# Mutating a nanobody against a bacterial branching enzyme

An arginine on a loop of the target, a bacterial 1,4-alpha-glucan branching enzyme or one domain of it, lay at the center of the site, surrounded by residues from two loops of a nanobody. All structures here were modeled, and every effect on binding is an estimate that no experiment has tested.

Target sequence: MAQANKITDHDRIRRWAEERGGRPARVRDTAGRGGGGVLRFDFQEKDEALEEIPWDEFFRIFDENKLALLEQDETASGKTSRFSKFVNR

Starting nanobody: QVKLEESGGGLVQAGGSLRLSCAASERTDGLVAMAWFRQAPGAEREFVAVIWWDDGDTYYADSVKGRFTISRDNAKVTVYLQMNNLKREDTAVYFCAVGPRDYIGGYASDFKYWGQGTQVTVSS

Predicted starting complex, target first:
């Protein structure tokens, strides 16, 4: 059954992203905000608005801002889901 | 340059239905996913639903799941939003958007081309 999951475990989040070719990133020019930046994944689409950051920095920002990843592992038809979003815990 | 033309908005009583349409001027490799967003007065633009062109996969915001259905007609390069059981909270300007990204998080920045919006007003 396809379900959206709200996850906070760092290893699970990293695996979800890496299995899909995603890299940890933040929106460029947001690092100066009190929360350390606006998090995204950079999937192999060459997004100039994003800057890749180390996983350690990604998860520090993630935890400080009390975020969770809203994701699906598979669609209702059993295919790899292409939807994810950072939400509040 | 892709141009988007929205239609189908209007005034409807609570509990009623509307069907929105969004036609793209051309099919290009920049049309990977198409979405609907909405913006109520004084609010930020809110994700509603997305459809991927290649396989018709969809995702819905929780607030509309079960009531709204996004669909596509690849031959016409057109996306529809069927809105059923409308509520006052659905009152907003509805925008369609398309972009080249395969992975979507419901952020406005995920999409490159935007329509001008069509008003939906739900009265009691």
């Amino acid at each position: 059954m396809a379900q959206a999951n709200k996850i906070t475990d760092h290893d699970r989040i990293r695996r979800w992203a890496e299995e899909r070719g995603g890299r940890p990133a933040r929106v460029r020019d947001t690092a100066g905000r009190g929360g350390g930046g606006v998090l995204r994944f950079d999937f192999q689409e060459k997004d100039e608005a994003l800057e890749e950051i180390p996983w350690d920095e990604f998860f520090r920002i993630f935890d400080e801002n009390k975020l969770a990843l809203l994701e699906q592992d598979e669609t209702a038809s059993g295919k790899t889901s292409r939807f994810s979003k950072f939400v509040n815990r | 340059q892709v141009k988007l033309e929205e239609s189908g908005g209007g005034l409807v009583q609570a509990g009623g239905s509307l069907r929105l349409s969004c036609a793209a001027s051309e099919r290009t490799d920049g049309l990977v996913a198409m979405a609907w967003f909405r913006q109520a007065p004084g609010a930020e633009r809110e994700f509603v639903a997305v459809i991927w062109w290649d396989d018709g996969d969809t995702y819905y915001a929780d607030s509309v799941k079960g009531r709204f259905t996004i669909s596509r007609d690849n031959a016409k390069v057109t996306v529809y939003l069927q809105m059923n059981n409308l509520k006052r909270e659905d009152t907003a300007v509805y925008f369609c958007a398309v972009g080249p990204r395969d992975y979507i998080g419901g952020y406005a920045s995920d999409f490159k081309y935007w329509g001008q919006g069509t008003q939906v007003t739900v009265s009691s």

Numbering is sequential along each chain, with no antibody scheme applied. The central arginine, target R82, formed salt bridges with binder D54 and D55 in CDR2 and D102 in CDR3. Beside it, target F83 met binder F47, Y59 and I104. Each variant mutated the template, meaning the best nanobody so far, and was compared with it.

## 1. Y59L/S109V

Y59L/S109V was predicted to bind much more weakly than the starting design. In the template, Y59 of CDR2 lay against target Q72 and F83, while S109 of CDR3 only grazed target R40. The variant could not be placed reliably on the target. Leucine may have been a poor substitute for the broad ring, though S109V could also have contributed.

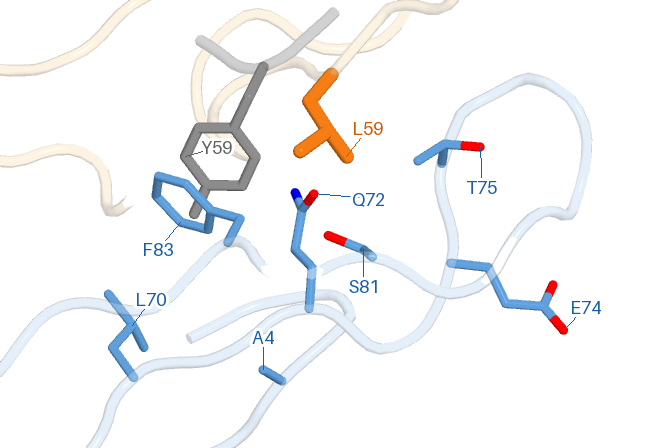
Y59L near target Q72 and F83, with the old side chain in gray, the new one in orange and target residues in blue. These views use one predicted model apiece and draw its polar contacts as dashes; the description keeps to bonds found in a majority of the models.

## 2. G99S/D102H

The predicted effect of G99S/D102H, both in CDR3, was strongly positive. Position 102 exchanged its salt bridge with target R82 for backbone and side-chain hydrogen bonds to target E45. Binder Y103 also gained a backbone bond to E45, and binder W52 reached target F83. Removing a negative charge near a glutamate plausibly let the loop settle there. Position 99 had no stable contact before or after, but an indirect role remained possible. This variant became the template.

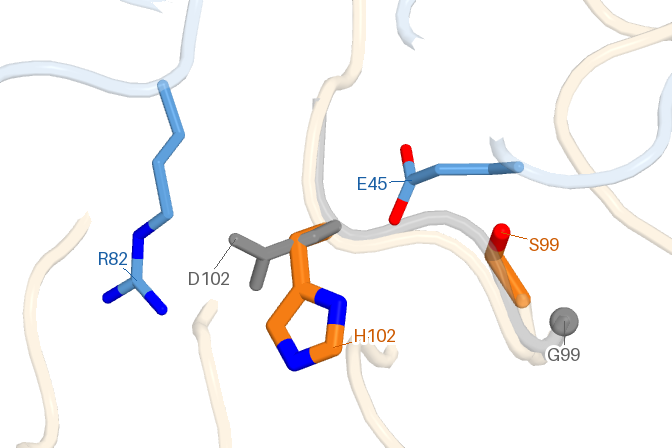
D102H and G99S with target E45 and R82.

## 3. Y59V/Y103E

Y59V/Y103E was a far poorer predicted binder. Y59 had covered target A4, Q72 and F83, and Y103 of CDR3 had nestled among target R20, F43 and R82. With both rings gone, no dependable complex emerged. Glutamate might seem suited to two arginines, but it lacks the flat face that can lie against them and a phenylalanine.

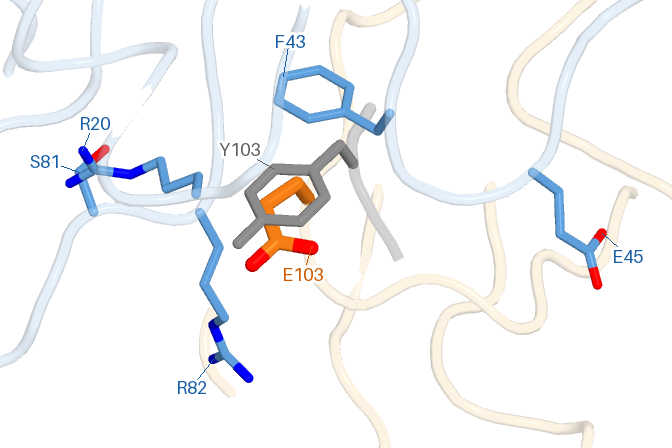
Y103E with target R20, F43, E45 and R82.

## 4. Y103S/Y107M

Y103S/Y107M was predicted to diminish binding sharply. Y107, also in CDR3, had rested against target R40 and K85 and hydrogen-bonded to the backbone of target F86. The variant's placement was uncertain. Serine was probably too small to fill the space left by Y103, and methionine has neither the ring nor the hydroxyl of Y107.

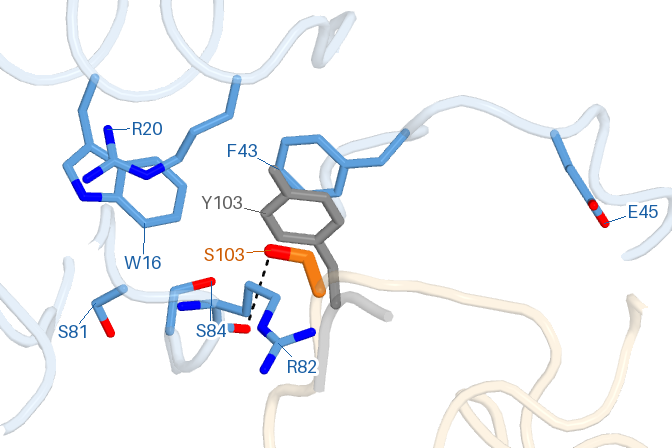
Y103S with target W16, R20, F43 and R82.

## 5. D55S/I104R/G106F

D55S/I104R/G106F was markedly inferior by the score. D55 had formed salt bridges with target K79 and R82, I104 had paired its backbone with target R82 and S84, and G106 had skimmed target F83 and K85. No trustworthy arrangement was found. Losing an acid and adding an arginine near a basic surface could explain this, as could crowding at position 106.

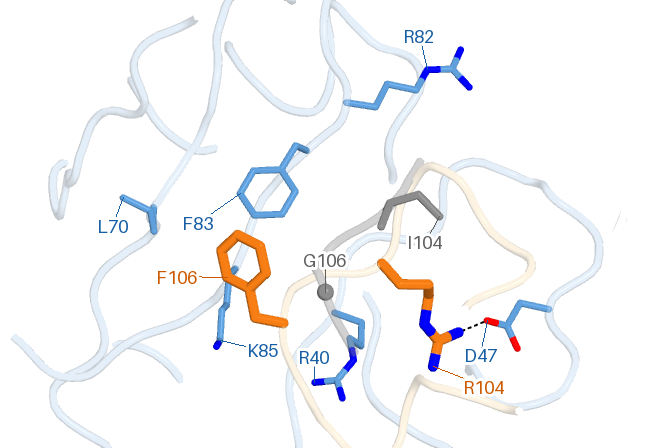
I104R and G106F with target R40, R82, F83 and K85.

## 6. D57N/G106S/Y107F

For D57N/G106S/Y107F, the predicted effect was strongly negative. F107 stayed against target R40 but lost target K85 and the bond to the target's F86 backbone, as might be expected without the hydroxyl. In CDR2, N57 still touched target T75 but lacked the aspartate's hydrogen bonds to T75 and S77, and D55 lost its bridge to target K79. A new contact between S106 and target F83 evidently did not compensate.

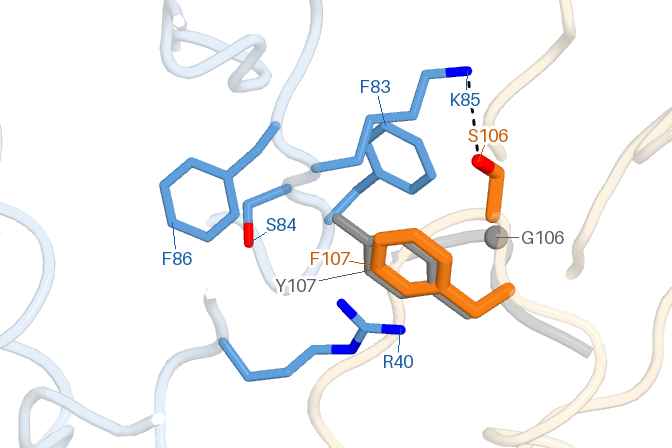
Y107F and G106S with target R40, F83, K85 and F86.

## 7. D57E/G105Y

D57E/G105Y was predicted to bind more weakly. The longer E57 reached target K79 and kept the hydrogen bond to target S77, but not the one to T75. Y105, replacing a glycine in light contact, leaned on target R40 and bonded to the backbone of target F41, while binder D110 gained a salt bridge with R40. However, binder W52 lost target F83 and binder Y59 lost target A4. The added bulk may have shifted the nanobody at the expense of existing packing.

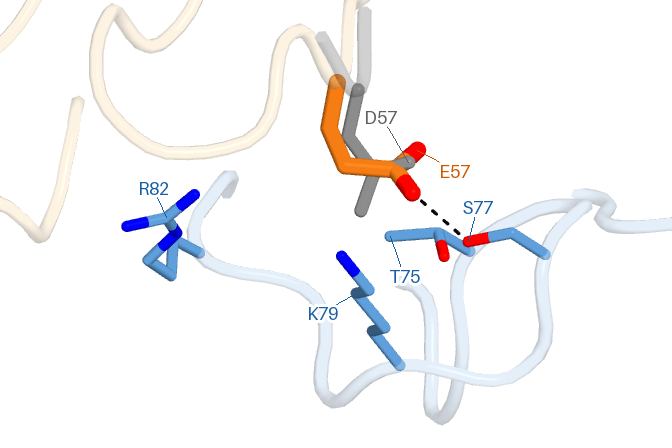
D57E with target T75, S77, K79 and R82.

## 8. Y103F/Y107F/S109R

Y103F/Y107F/S109R proved a much poorer predicted binder. F103 retained all of the tyrosine's contacts, suggesting that the trouble lay elsewhere. F107 again lost target K85 and F86, and binder Y59 lost target A4. R109 formed a salt bridge with target D47 but also brought its positive charge close to target R40, a likely source of repulsion.

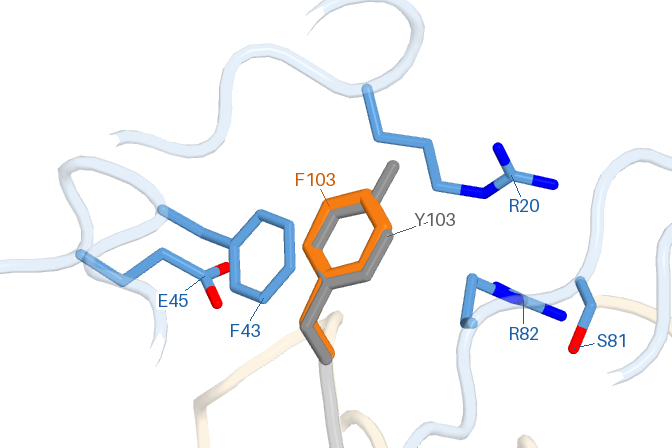
Y103F with target R20, F43, E45 and R82.

## 9. R101V/Y107L

R101V/Y107L was predicted to diminish binding greatly. R101 of CDR3 had made a salt bridge with target D47 and a hydrogen bond to the backbone of target E45. Valine lay against target E45 and K46, but its side chain could supply neither bond. L107 kept only a glancing contact with target R40, so two polar anchors disappeared together.

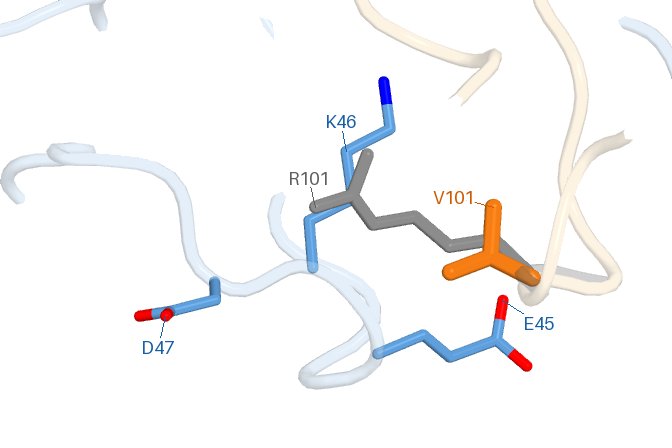
R101V with target E45, K46 and D47.

## 10. G105Y/G106T

By the score, G105Y/G106T was far inferior. The two CDR3 glycines had passed lightly over the target strand from F83 to K85, and the variant had no well-defined position on the target. G105Y had still yielded a complex in variant 7, so G106T or the combination may have left too little room or flexibility.

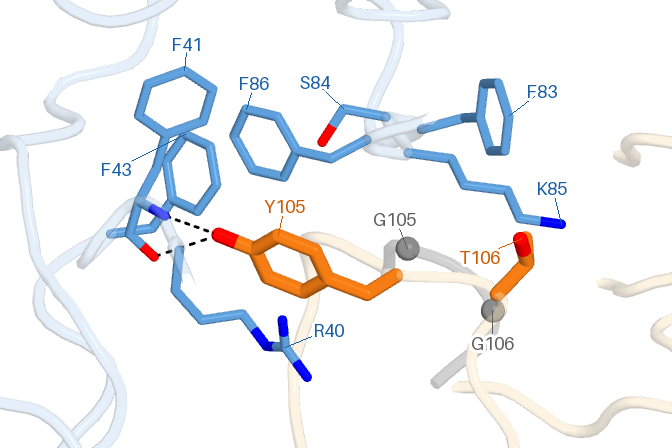
G105Y and G106T with target R40, F83, S84 and K85.

## 11. D55S/Y103E/G105D

D55S/Y103E/G105D was predicted to bind far more weakly. It removed the acid facing target K79 and R82, the ring among target R20, F43 and R82, and the glycine beside target S84. Its binding mode was unresolved. Two new acids apparently could not make up for these losses, despite the many basic target residues nearby.

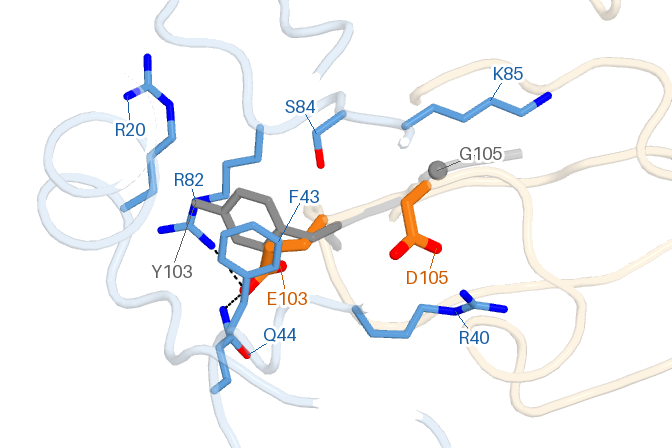
Y103E and G105D with target R20, R40, F43, R82 and K85.

## 12. V32P/D57S/I104T

V32P/D57S/I104T was predicted to boost binding. T104 kept the backbone pairing with target R82, while the backbone bond to target S84 passed to binder G105. S57 stayed against target T75 without the aspartate's hydrogen bonds, and binder D55 lost its bridge to target K79. Position 32, in CDR1, had no lasting target contact either way. The contacts did not readily explain the gain, though proline may have stiffened CDR1 or CDR3 may have sat better along the strand. All three mutations entered the template.

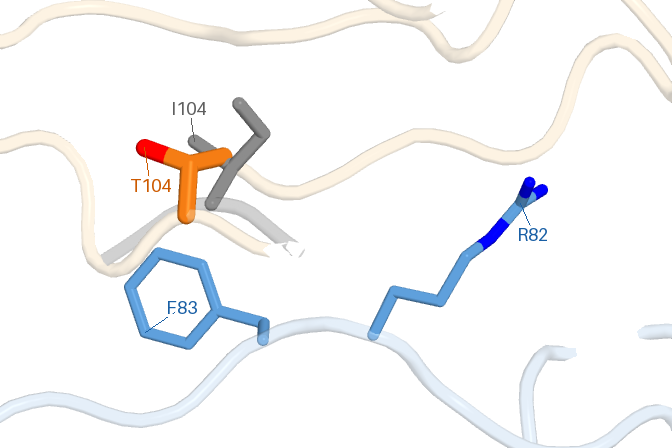
I104T with target R82 and F83.

## 13. G105S/Y107L

The predicted effect of G105S/Y107L was negative. S105 touched target K85 and bonded to the backbone of target S84, replacing the glycine's backbone-to-backbone bond. L107 again only brushed target R40, losing target K85 and F86. Binder S57 gained a hydrogen bond to target R82, but binder W52 and Y59 lost target F83 and A4, respectively. Both losses had also accompanied G105Y in variant 7, hinting that a side chain at 105 displaces CDR2.

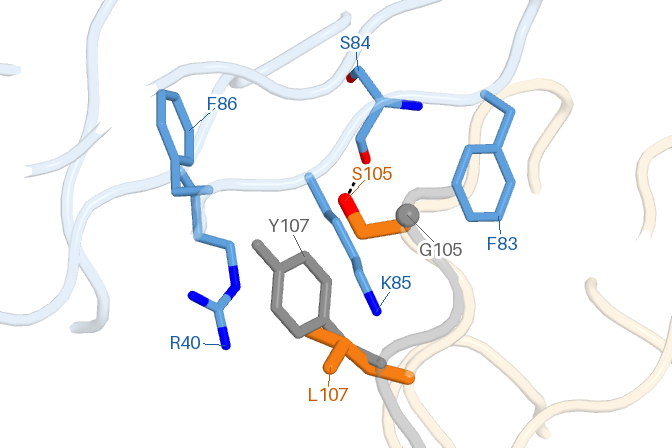
G105S and Y107L with target R40, S84, K85 and F86.

## 14. W53L/A108V

W53L/A108V was a better predicted binder. Neither position 53 in CDR2 nor position 108 in CDR3 touched the target consistently, before or after, so the contacts offered no explanation. The mutations may have helped support the loops from within the nanobody. Both were carried into the template.

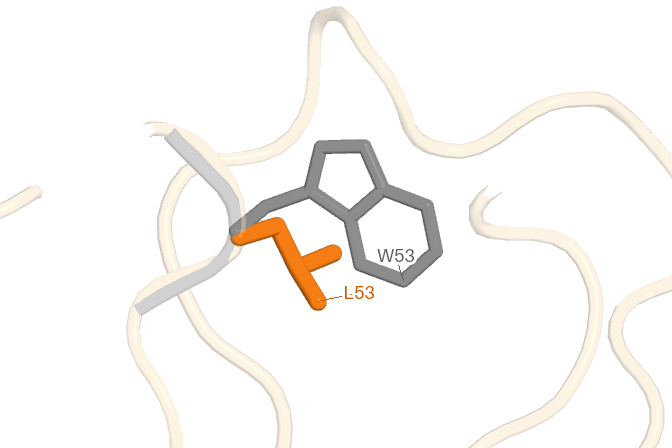
W53L, with no target residue close enough to be drawn.

## 15. D55N/S57N

D55N/S57N was inferior by the score. D55 had lain against target K79 and formed a salt bridge with target R82, whereas the neutral asparagine hardly met either. N57 touched target T75 as serine had. Binder H102 gained contact with R82, but binder D110 drew close to the like-charged target D47. The lost salt bridge seemed the most direct cause.

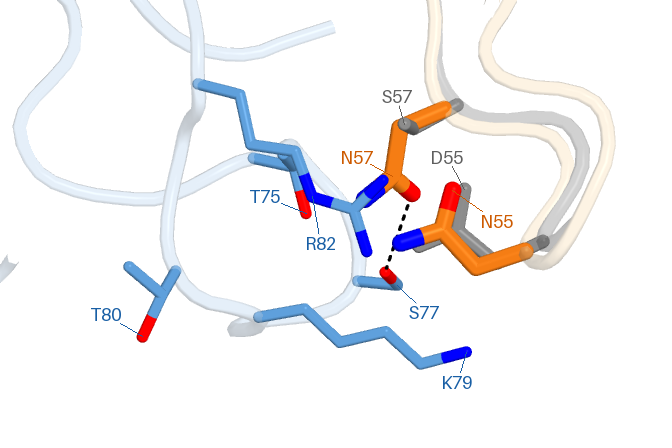
S57N and D55N with target T75, K79 and R82.

## 16. G30S/R101K/Y103V

G30S/R101K/Y103V was predicted to bind much more weakly. K101 preserved the salt bridge with target D47, and position 30 in CDR1 remained without a stable contact. V103 still met target F43 and R82 but lost target R20 and the backbone bond to target E45, making the missing ring the likeliest cause. Binder S57 also left target T75. New bonds from binder D55, S57 and T104 to target K79, R82 and S84, respectively, did not offset this.

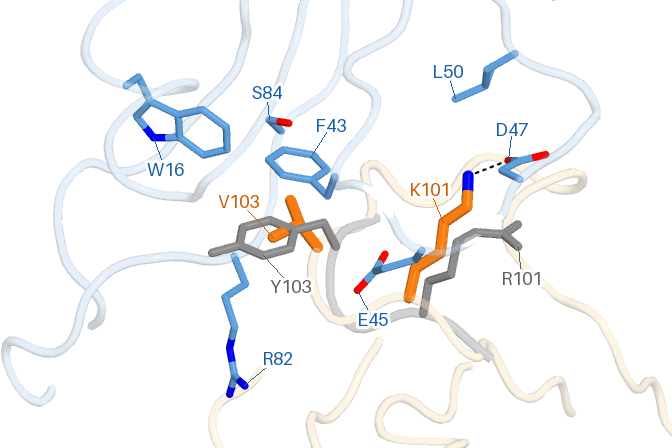
Y103V and R101K with target F43, E45, D47 and R82.

## The final design and what the target wants

The best design was variant 14, carrying V32P/W53L/D57S/G99S/D102H/I104T/A108V. It had a confidently modeled interface and was predicted to bind much more tightly than the start.

Final nanobody: QVKLEESGGGLVQAGGSLRLSCAASERTDGLPAMAWFRQAPGAEREFVAVIWLDDGSTYYADSVKGRFTISRDNAKVTVYLQMNNLKREDTAVYFCAVSPRHYTGGYVSDFKYWGQGTQVTVSS

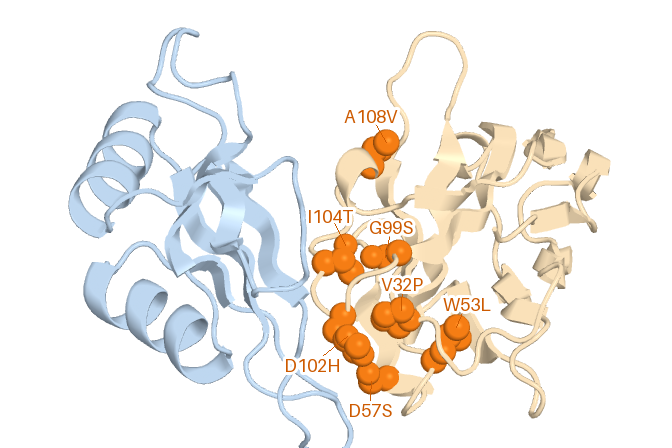
The final complex, with the target in pale blue, the binder in pale orange and side chains that differ from the start as orange spheres.

Because mutations always came in groups, preferences at single positions are inferences. The predictions favored three binder aromatics: Y59 against target A4, Q72 and F83; a ring at 103 among target R20, F43 and R82; and Y107 against target R40 and K85, with its hydroxyl available to the F86 backbone. Binder F47 and W52, never mutated, completed the packing around target F83.

They also favored charges matched to each patch: binder D54 and D55 at target R82, a positive residue at binder 101 for target D47, and histidine over aspartate at binder 102, beside target E45. Serine at binder 57 and threonine at 104 were accommodated, while glycines at 105 and 106 appeared to let CDR3 run close along the target strand.

The changes to avoid, on these predictions, were replacing the tyrosines with nonaromatic residues, removing the Y107 hydroxyl, neutralizing D55, adding side chains at 105 or 106, and placing a positive charge beside target R40.